The binder, an antibody Fv, covers a surface formed by helices, short strands and the neighboring loops of a helix-turn-helix domain protein from Planctomycetota. The patch is largely polar and rich in arginine.

Target sequence: MPKLSQYLTIKEAAEYLGVSQNTLRNWGRDQKIPMHRNPINGYRLFRKSDLDEILNATGQPVTAKYGTKPR

Starting Fv: VH: EVQLQQSGVELVRAGSSVKMSCKASGYTFTDDSINWVKQRPGQGLEWIGYNYPGDGGATYNEKFKGKTTLTVDKSSNTAYMQLRSLTSEDSAVYFCARTSEDGAIDGMDYWGQGTTLTVSS VL: DIQMTQIPSSLSASLGDRVSISCRASQDIEGDVNWYQQKPDGTIKLLIYFNKFLLSGVPSRFSGSGSGTDYSLTISNLEQEDIATYFCQQDYTSALTFGGGTKLEIK

Structure prediction before any mutation:
């Protein structure tokens, strides 16, 4: 069972990535990043490892295609 | 208390433009989105698009691109929607609505009272 | 775009009744449905987000259920204040869409 400590709320994830909450919400809606739900309150959650993949790909020079796909 | 106060009734001629306003209070204006929704009599609700005042960006329903311009003025905590090239199809009530404060909830949790637009020939 | 088909378009019921309003999506939306109430004076409020979660202050006689493409709003023990039009709305894609609405009247 995954631990909730490995997940960020949309506010926390947006701050972590340096983007607006609406940008991140739309990325989830458009299935560009995996988005999860807290089963108790329905809040959107993002796994930190998925956010780290975006940050790692951003650091790569433009010579390879970067892809973020919903899971 | 979160409030969205919309501008008053608009009666305008076909072919003209109109700009209506939505003044927000009771929360940090730059934290949340302002959506715009159209309601024609006998038809349901139709999403137009939103602004995010934090960066001033706008996102549009494809159906309304070219018809609408969504802007914000952070100094007055006010969102604006301009409709251009008005026809009778644009006669409707237009609502502004906030997306949830912390972004965890998808819904539009606070709504303005609506602005009634009537387009006359 | 995801089409939301809402049934019925209007509904007449008695105080104390239990009613259900159906909303069908044109594809699986994985529970990403919100429900709104529009009072006769035109004011709109969010009741339920993500299918099952009530907003703070919404009476517990409102409930959401469903999965996949089929969702419903149930109102138990109808009260006079429940006279309104109810809308479902999908939030599964960034192209947000609403159902056609259900006008509820108390006879």
């Amino acid at each position: 069972m995954p631990k909730l400590s490995q997940y960020l709320t949309i506010k926390e994830a947006a701050e972590y990535l340096g983007v607006s909450q609406n940008t991140l919400r739309n990325w989830g809606r458009d299935q560009k990043i995996p988005m999860h739900r807290n089963p108790i309150n329905g809040y959107r959650l993002f796994r930190k490892s998925d956010l780290d993949e975006i940050l790692n790909a951003t650091g790569q020079p433009v010579t390879a295609k970067y892809g973020t796909k919903p899971r | 208390e979160v409030q969205l106060q919309q501008s008053g009734v608009e009666l305008v001629r076909a072919g003209s433009s109109v700009k209506m306003s939505c003044k927000a209070s009771g929360y940090t204006f730059t934290d949340d989105s302002i959506n715009w929704v159209k309601q024609r009599p006998g038809q349901g609700l139709e999403w137009i698009g939103y602004n995010y005042p934090g960066d001033g960006g706008a996102t549009y329903n494809e159906k309304f691109k070219g018809k609408t311009t969504l802007t914000v003025d952070k100094s007055s905590n006010t969102a604006y929607m301009q409709l251009r090239s008005l026809t009778s199809e644009d006669s409707a009530v237009y609502f502004c609505a906030r997306t949830s404060e912390d972004g965890a909830i998808d819904g539009m949790d606070y709504w303005g009272q609506g602005t009634t637009l009537t387009v006359s020939s | 775009d995801i089409q939301m088909t809402q049934i019925p378009s209007s509904l007449s019921a008695s105080l104390g009744d239990r009613v259900s309003i159906s909303c069908r999506a044109s594809q699986d939306i994985e529970g990403d449905v919100n429900w709104y109430q529009q009072k006769p004076d035109g004011t709109i409020k969010l009741l339920i987000y993500f299918n099952k979660f009530l907003l703070s202050g919404v009476p517990s006689r409102f409930s959401g259920s469903g999965s996949g493409t089929d969702y419903s709003l149930t109102i138990s023990n109808l009260e006079q204040e429940d006279i309104a039009t109810y809308f479902c709305q999908q939030d599964y894609t960034s192209a947000l869409t609403f159902g056609g609405g259900t006008k509820l009247e108390i006879k």

All structures and binding changes here are computed predictions, and none is confirmed by measurement. Numbering is sequential along each chain. Binder residues are labeled heavy-chain or light-chain, and all others belong to the target. Each variant is built on and compared with the template, the best design so far.

## Variant 1

Heavy-chain Ala104Leu in CDR-H3 comes with light-chain Phe50Gln in CDR-L2 and Leu96Gln in CDR-L3. The original residues pack on target Tyr43, pack on Arg37 and graze Arg29, respectively. Predicted affinity falls, so the starting design remains the template. The complex cannot be modelled reliably, which leaves the cause open.

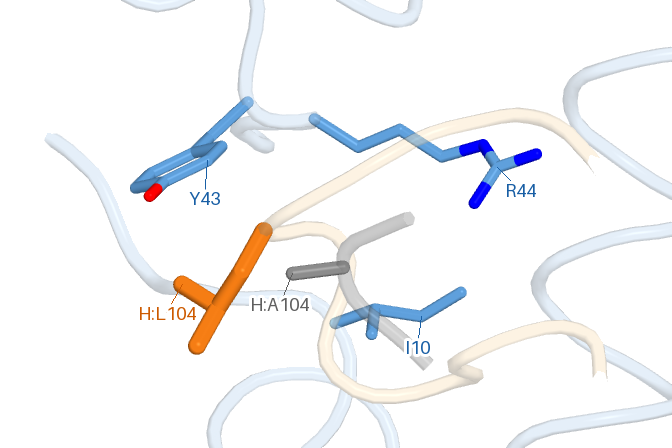
Heavy-chain Ala104Leu near target Ile10, Tyr43 and Arg44, with the old side chain gray, the new one orange and the target's residues blue. Dashes in these pictures mark polar contacts in a single prediction; a bond that most other predictions lack is treated as absent in the text.

## Variant 2

Light-chain Asp32Glu lengthens a CDR-L1 acid that forms a salt bridge with target Arg37. The result is a predicted gain, and this variant becomes the template. The glutamate pairs with both Arg37 and Arg44, probably because its extra methylene extends its reach. The backbone of heavy-chain Ala104 also gains a hydrogen bond to Arg37. The gain comes even though light-chain Asp91 loses its salt bridges and heavy-chain Ser33 its bond to Asn22.

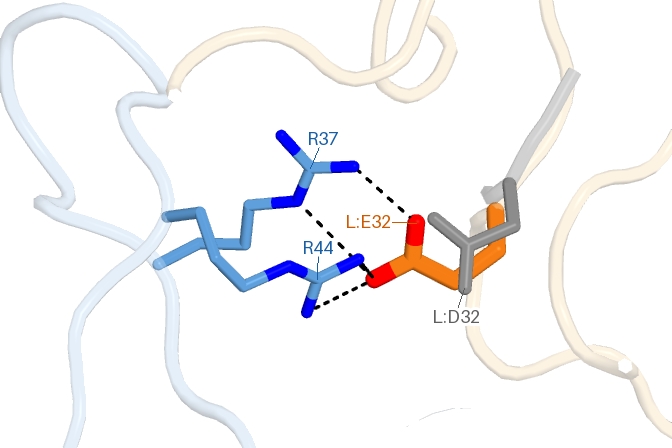
Light-chain Asp32Glu with target Arg37 and Arg44.

## Variant 3

The mutations are heavy-chain Ile105Val and light-chain Glu32Arg and Ser94Thr. The isoleucine packs on target Tyr43 and bonds to Arg37 through its backbone, the glutamate pairs with Arg37 and Arg44, and the serine rests on Arg29. Predicted affinity falls steeply. No dependable pose emerges, but placing a positive charge against arginines is a plausible contributor.

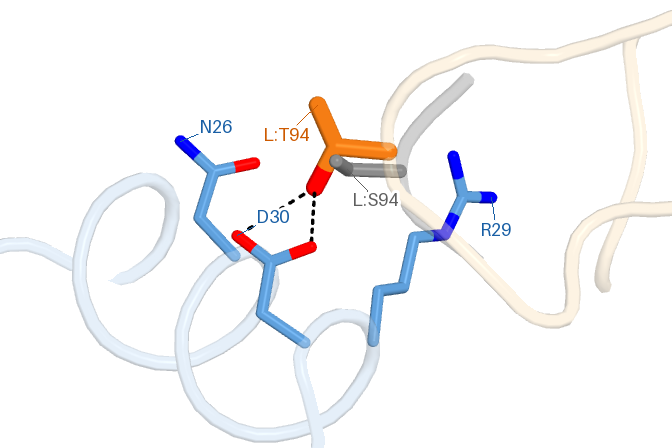
Light-chain Ser94Thr with target Asn26, Arg29 and Asp30.

## Variant 4

Heavy-chain Tyr52Ser and Asp55Asn, both in CDR-H2, join light-chain Leu96Phe. The tyrosine covers target Ser20, Gln21 and Asn22 and hydrogen-bonds to Gln21. The aspartate bonds to Ser20, and the leucine brushes Arg29. The combination is predicted to be harmful. The phenylalanine packs on Arg29, but both new CDR-H2 residues scarcely reach the target, suggesting that a weaker hold on the start of this helix outweighs the added packing.

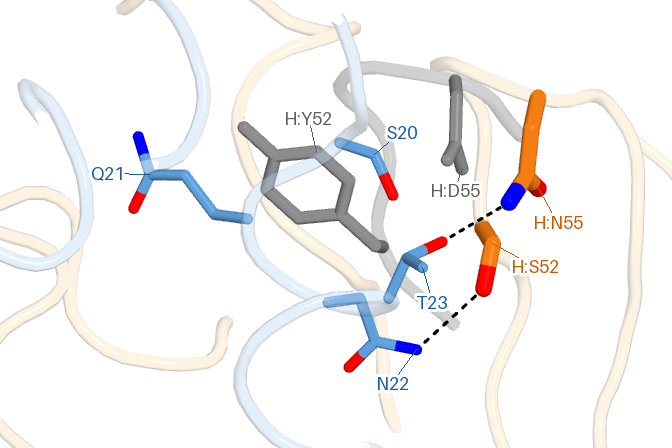
Heavy-chain Tyr52Ser and Asp55Asn with target Ser20, Gln21, Asn22 and Thr23.

## Variant 5

Heavy-chain Gly57Asp adds a side chain at a CDR-H2 position with no steady target contact. It is predicted to be harmless, with no clear gain, and the template stays. The aspartate only brushes target Asn22, apparently too lightly to matter, while heavy-chain Asp31 loses a salt bridge with Lys11.

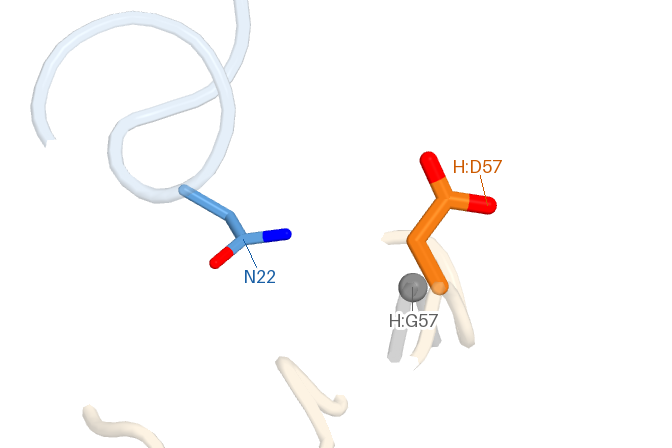
Heavy-chain Gly57Asp with target Asn22.

## Variant 6

Heavy-chain Ile105Val and Asp106Thr accompany light-chain Phe50Met. The isoleucine contacts target Tyr43 and Arg37, the aspartate forms salt bridges with Arg37 and Arg44, and the phenylalanine lies against Arg37. A large predicted loss follows. The pose is too uncertain to read, though all three mutations disturb the support around Arg37 and one removes a complementary charge.

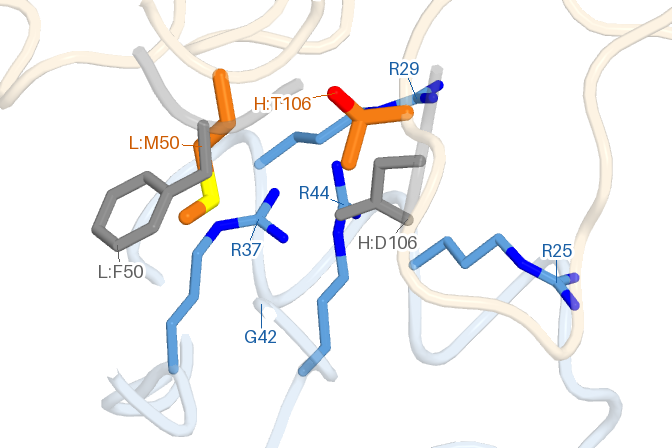
Heavy-chain Asp106Thr and light-chain Phe50Met with target Arg25, Arg29, Arg37, Gly42 and Arg44.

## Variant 7

This variant combines heavy-chain Ala58Tyr and Asp106Glu with light-chain Phe53Tyr. The alanine has no steady contact, the aspartate pairs with target Arg37 and Arg44, and the phenylalanine packs on Ile40, Asn41 and Gly42. Predicted affinity falls.

Heavy-chain Tyr58 stays clear of the target, while light-chain Tyr53 adds a hydrogen bond to the Pro39 backbone. The glutamate keeps Arg44 but trades Arg37 for Arg25, and nearby CDR-H3 contacts with Arg37 and Tyr43 disappear. The longer acid may displace the loop, although its effect is not isolated.

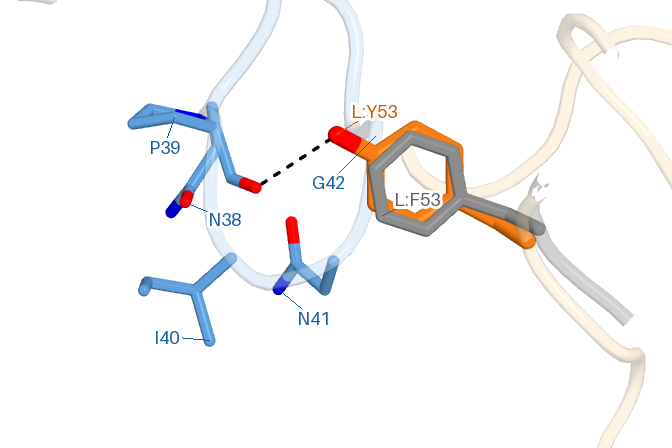
Light-chain Phe53Tyr with target Asn38, Pro39, Ile40, Asn41 and Gly42.

## Variant 8

Heavy-chain Asp106Gly alone removes the side chain that pairs with target Arg37 and Arg44. The mutation is predicted to be harmful. Glycine makes only glancing contact with Arg29 and Arg44. Light-chain Asp91 regains salt bridges with those arginines, but this apparently cannot replace an acid on CDR-H3. Light-chain Tyr92 also loses its hydrogen bond to Gln31.

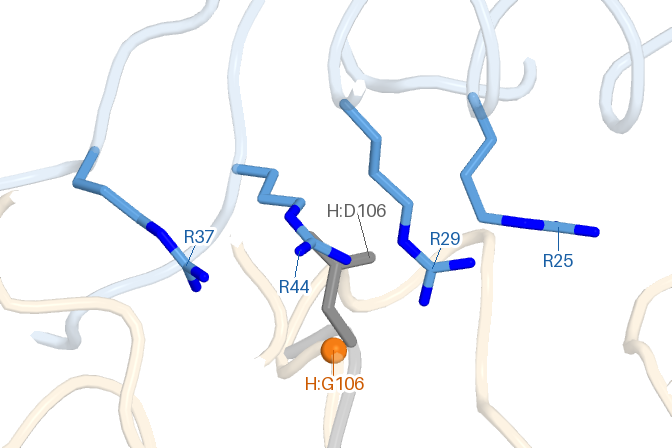
Heavy-chain Asp106Gly with target Arg25, Arg29, Arg37 and Arg44.

## Variant 9

Heavy-chain Glu101Phe and Gly103Pro in CDR-H3 come with light-chain Tyr49Phe in the framework. The glutamate has no steady contact, and the glycine grazes target Ile10, Arg25 and Arg44. The tyrosine packs on Asn41 and Gly42 and bonds to the Asn41 backbone. Predicted affinity rises, and all three mutations enter the template.

Heavy-chain Phe101 packs on Ile10, Gln21, Asn22 and Arg25, and heavy-chain Pro103 on Tyr43. Light-chain Phe49 gives up the hydrogen bond and lies against Gly42 and Tyr43. Added burial and a stiffer loop could explain the gain, but no single mutation can be credited.

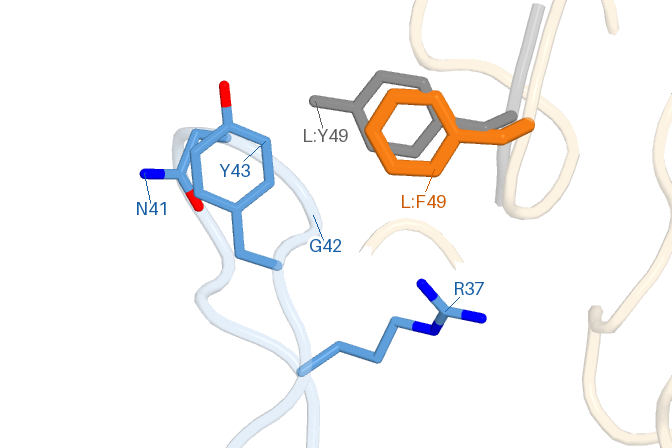
Light-chain Tyr49Phe with target Arg37, Asn41, Gly42 and Tyr43.

## Variant 10

Heavy-chain Gly57Asp returns, alongside light-chain Leu55Gln and Asp91Thr. Neither the glycine nor the leucine contacts the target steadily, and the aspartate bonds to Arg29 through its backbone. The set gives a predicted gain and is carried forward.

Heavy-chain Asp57 now hydrogen-bonds to Asn22. The glutamine stays out of contact, and the threonine merely grazes Arg29. CDR-H3 shifts its backbone bonding to Arg44 from heavy-chain Ala104 to Asp102 and Pro103. Better seating of the loop may be responsible. Since the glycine substitution was neutral in variant 5, any benefit from it seems to depend on context.

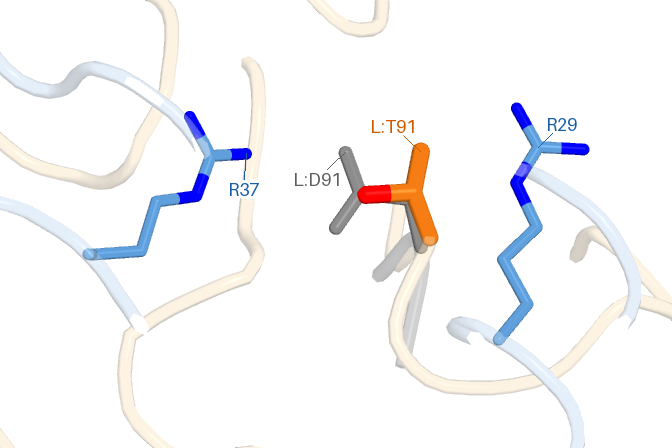
Light-chain Asp91Thr with target Arg29 and Arg37.

## Variant 11

Light-chain Tyr92Phe removes the hydroxyl from a CDR-L3 residue that packs on target Gln31 and bonds to it through the backbone. Predicted affinity drops. The backbone bond survives, but the packing is lost, as are the backbone bond from light-chain Ser94 to Asp30 and the packing of heavy-chain Asp55 on Ser20. The hydroxyl may help position the ring against this polar edge.

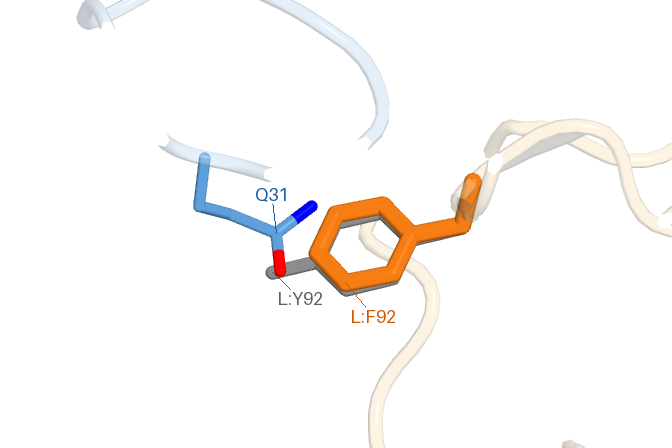
Light-chain Tyr92Phe with target Gln31.

## Variant 12

Heavy-chain Tyr52Phe is combined with light-chain Thr91Asn and Ser94Thr. The tyrosine packs on target Asn22, the threonine brushes Arg29, and the serine bonds to Asp30 through both side chain and backbone. Predicted affinity is essentially unchanged, and the template stays. The phenylalanine spreads over Ser20, Gln21 and Asn22, and the asparagine bonds to Arg29, but the new threonine lets go of Asp30. Gains and losses appear to cancel.

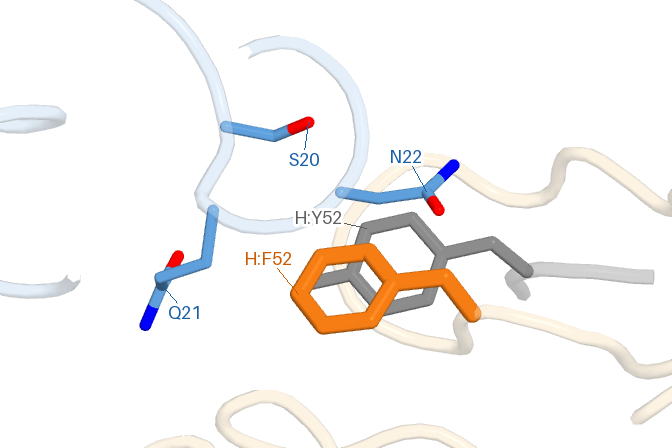
Heavy-chain Tyr52Phe with target Ser20, Gln21 and Asn22.

## Variant 13

Heavy-chain Tyr52Phe and light-chain Thr91Asn now come with heavy-chain Thr99Val in CDR-H3. The original residues pack on target Asn22, brush Arg29 and brush Arg25, respectively. The outcome is a predicted loss. Direct contacts change little, but heavy-chain Ser33 loses its hydrogen bond to Arg25, and heavy-chain Pro103 loses a backbone bond to Arg44. The valine may unsettle the loop, though this variant also differs from variant 12 at light-chain position 94.

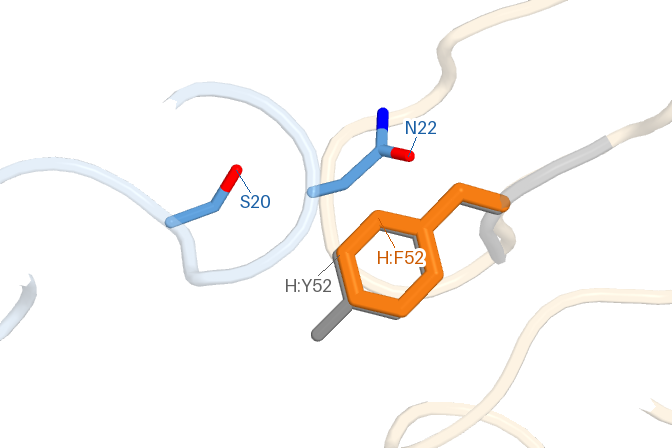
Heavy-chain Tyr52Phe with target Ser20 and Asn22.

## Variant 14

The mutations are heavy-chain Tyr52Arg and Ile105Val and light-chain Ser94Arg. The tyrosine rests on target Asn22, the isoleucine backbone bonds to Arg44, and the serine bonds to Asp30. Together they are predicted to be very harmful, and no trustworthy pose is found. The added arginines may be repelled by the basic surface. The valine is also suspect, as it accompanies the large losses in variants 3 and 6, but it is not tested alone.

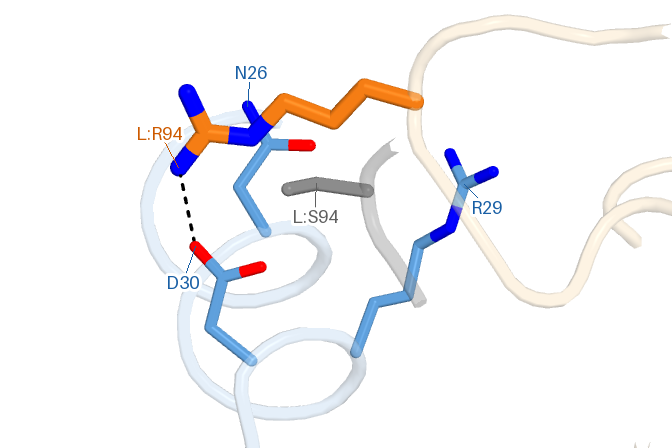
Light-chain Ser94Arg with target Asn26, Arg29 and Asp30.

## Variant 15

Heavy-chain Ser100His, Pro103Gln and Asp106Tyr all lie in CDR-H3. The serine grazes target Arg25 and Arg44, the proline packs on Tyr43 and makes backbone bonds to Arg44, and the aspartate pairs with Arg29 and Arg44. Predicted affinity falls sharply. The new contacts cannot be determined, but losing both the acid and the proline's constraint probably undermines the loop's fit.

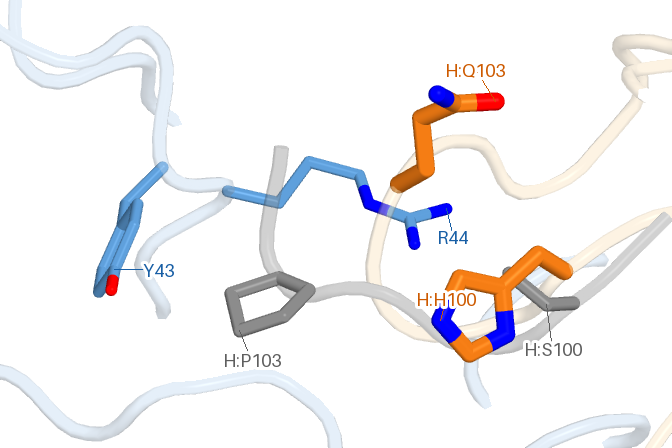
Heavy-chain Pro103Gln and Ser100His, laid onto the template's pose, with target Tyr43 and Arg44.

## Variant 16

Heavy-chain Thr99Asp joins light-chain Phe50Tyr and Leu96Phe. The threonine brushes target Arg25, the phenylalanine packs on Arg37 and Gly42, and the leucine grazes Arg29. The predicted loss is large.

The aspartate forms salt bridges with Arg25 and Arg29, and the new phenylalanine packs on Arg29, while the tyrosine keeps only Arg37. However, heavy-chain Asp102 and Pro103 lose their backbone bonds to Arg44. New charge pairs apparently cannot compensate for a poorly seated CDR-H3.

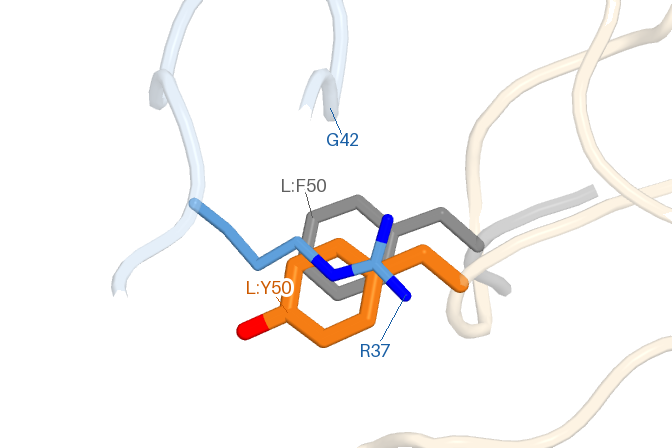
Light-chain Phe50Tyr with target Arg37 and Gly42.

## What the predictions favor

Variant 10 is the best design overall. It carries heavy-chain Gly57Asp, Glu101Phe and Gly103Pro and light-chain Asp32Glu, Tyr49Phe, Leu55Gln and Asp91Thr. Its predicted affinity is far above that of the starting design, and its modelled interface is moderately confident.

Final Fv: VH: EVQLQQSGVELVRAGSSVKMSCKASGYTFTDDSINWVKQRPGQGLEWIGYNYPGDGDATYNEKFKGKTTLTVDKSSNTAYMQLRSLTSEDSAVYFCARTSFDPAIDGMDYWGQGTTLTVSS VL: DIQMTQIPSSLSASLGDRVSISCRASQDIEGEVNWYQQKPDGTIKLLIFFNKFLQSGVPSRFSGSGSGTDYSLTISNLEQEDIATYFCQQTYTSALTFGGGTKLEIK

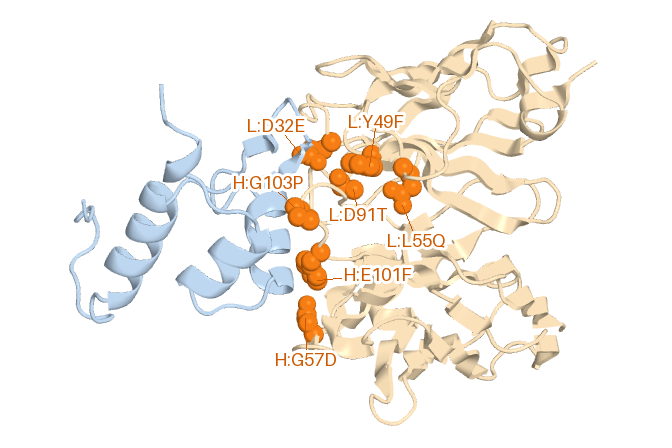
The whole final complex, with the target pale blue, the binder pale orange and the side chains that differ from the start as orange spheres.

The predictions favor well-placed acids against the target's arginines: heavy-chain Asp106 for Arg29 and Arg44, and light-chain Glu32 for Arg37. Both have support from single mutations, as does light-chain Tyr92 against Gln31.

Combined mutations and modelled contacts favor a CDR-H3 whose backbone bonds to Arg44, with heavy-chain Pro103 and Ala104 on Tyr43 and heavy-chain Phe101 against Gln21, Asn22 and Arg25. They also suggest keeping light-chain Phe50 and Phe53 over Arg37 and the Ile40 to Gly42 turn. The Ser20 to Asn22 stretch suits an aromatic ring at heavy-chain position 52, with hydrogen-bonding side chains at heavy-chain positions 50, 55 and 57.

The changes to avoid are removing the acid at heavy-chain position 106, dropping the hydroxyl of light-chain Tyr92 and, on less direct evidence, adding arginines or shortening heavy-chain Ile105. Even a new salt bridge looks like a poor trade if it costs CDR-H3 its backbone hold on target Arg44.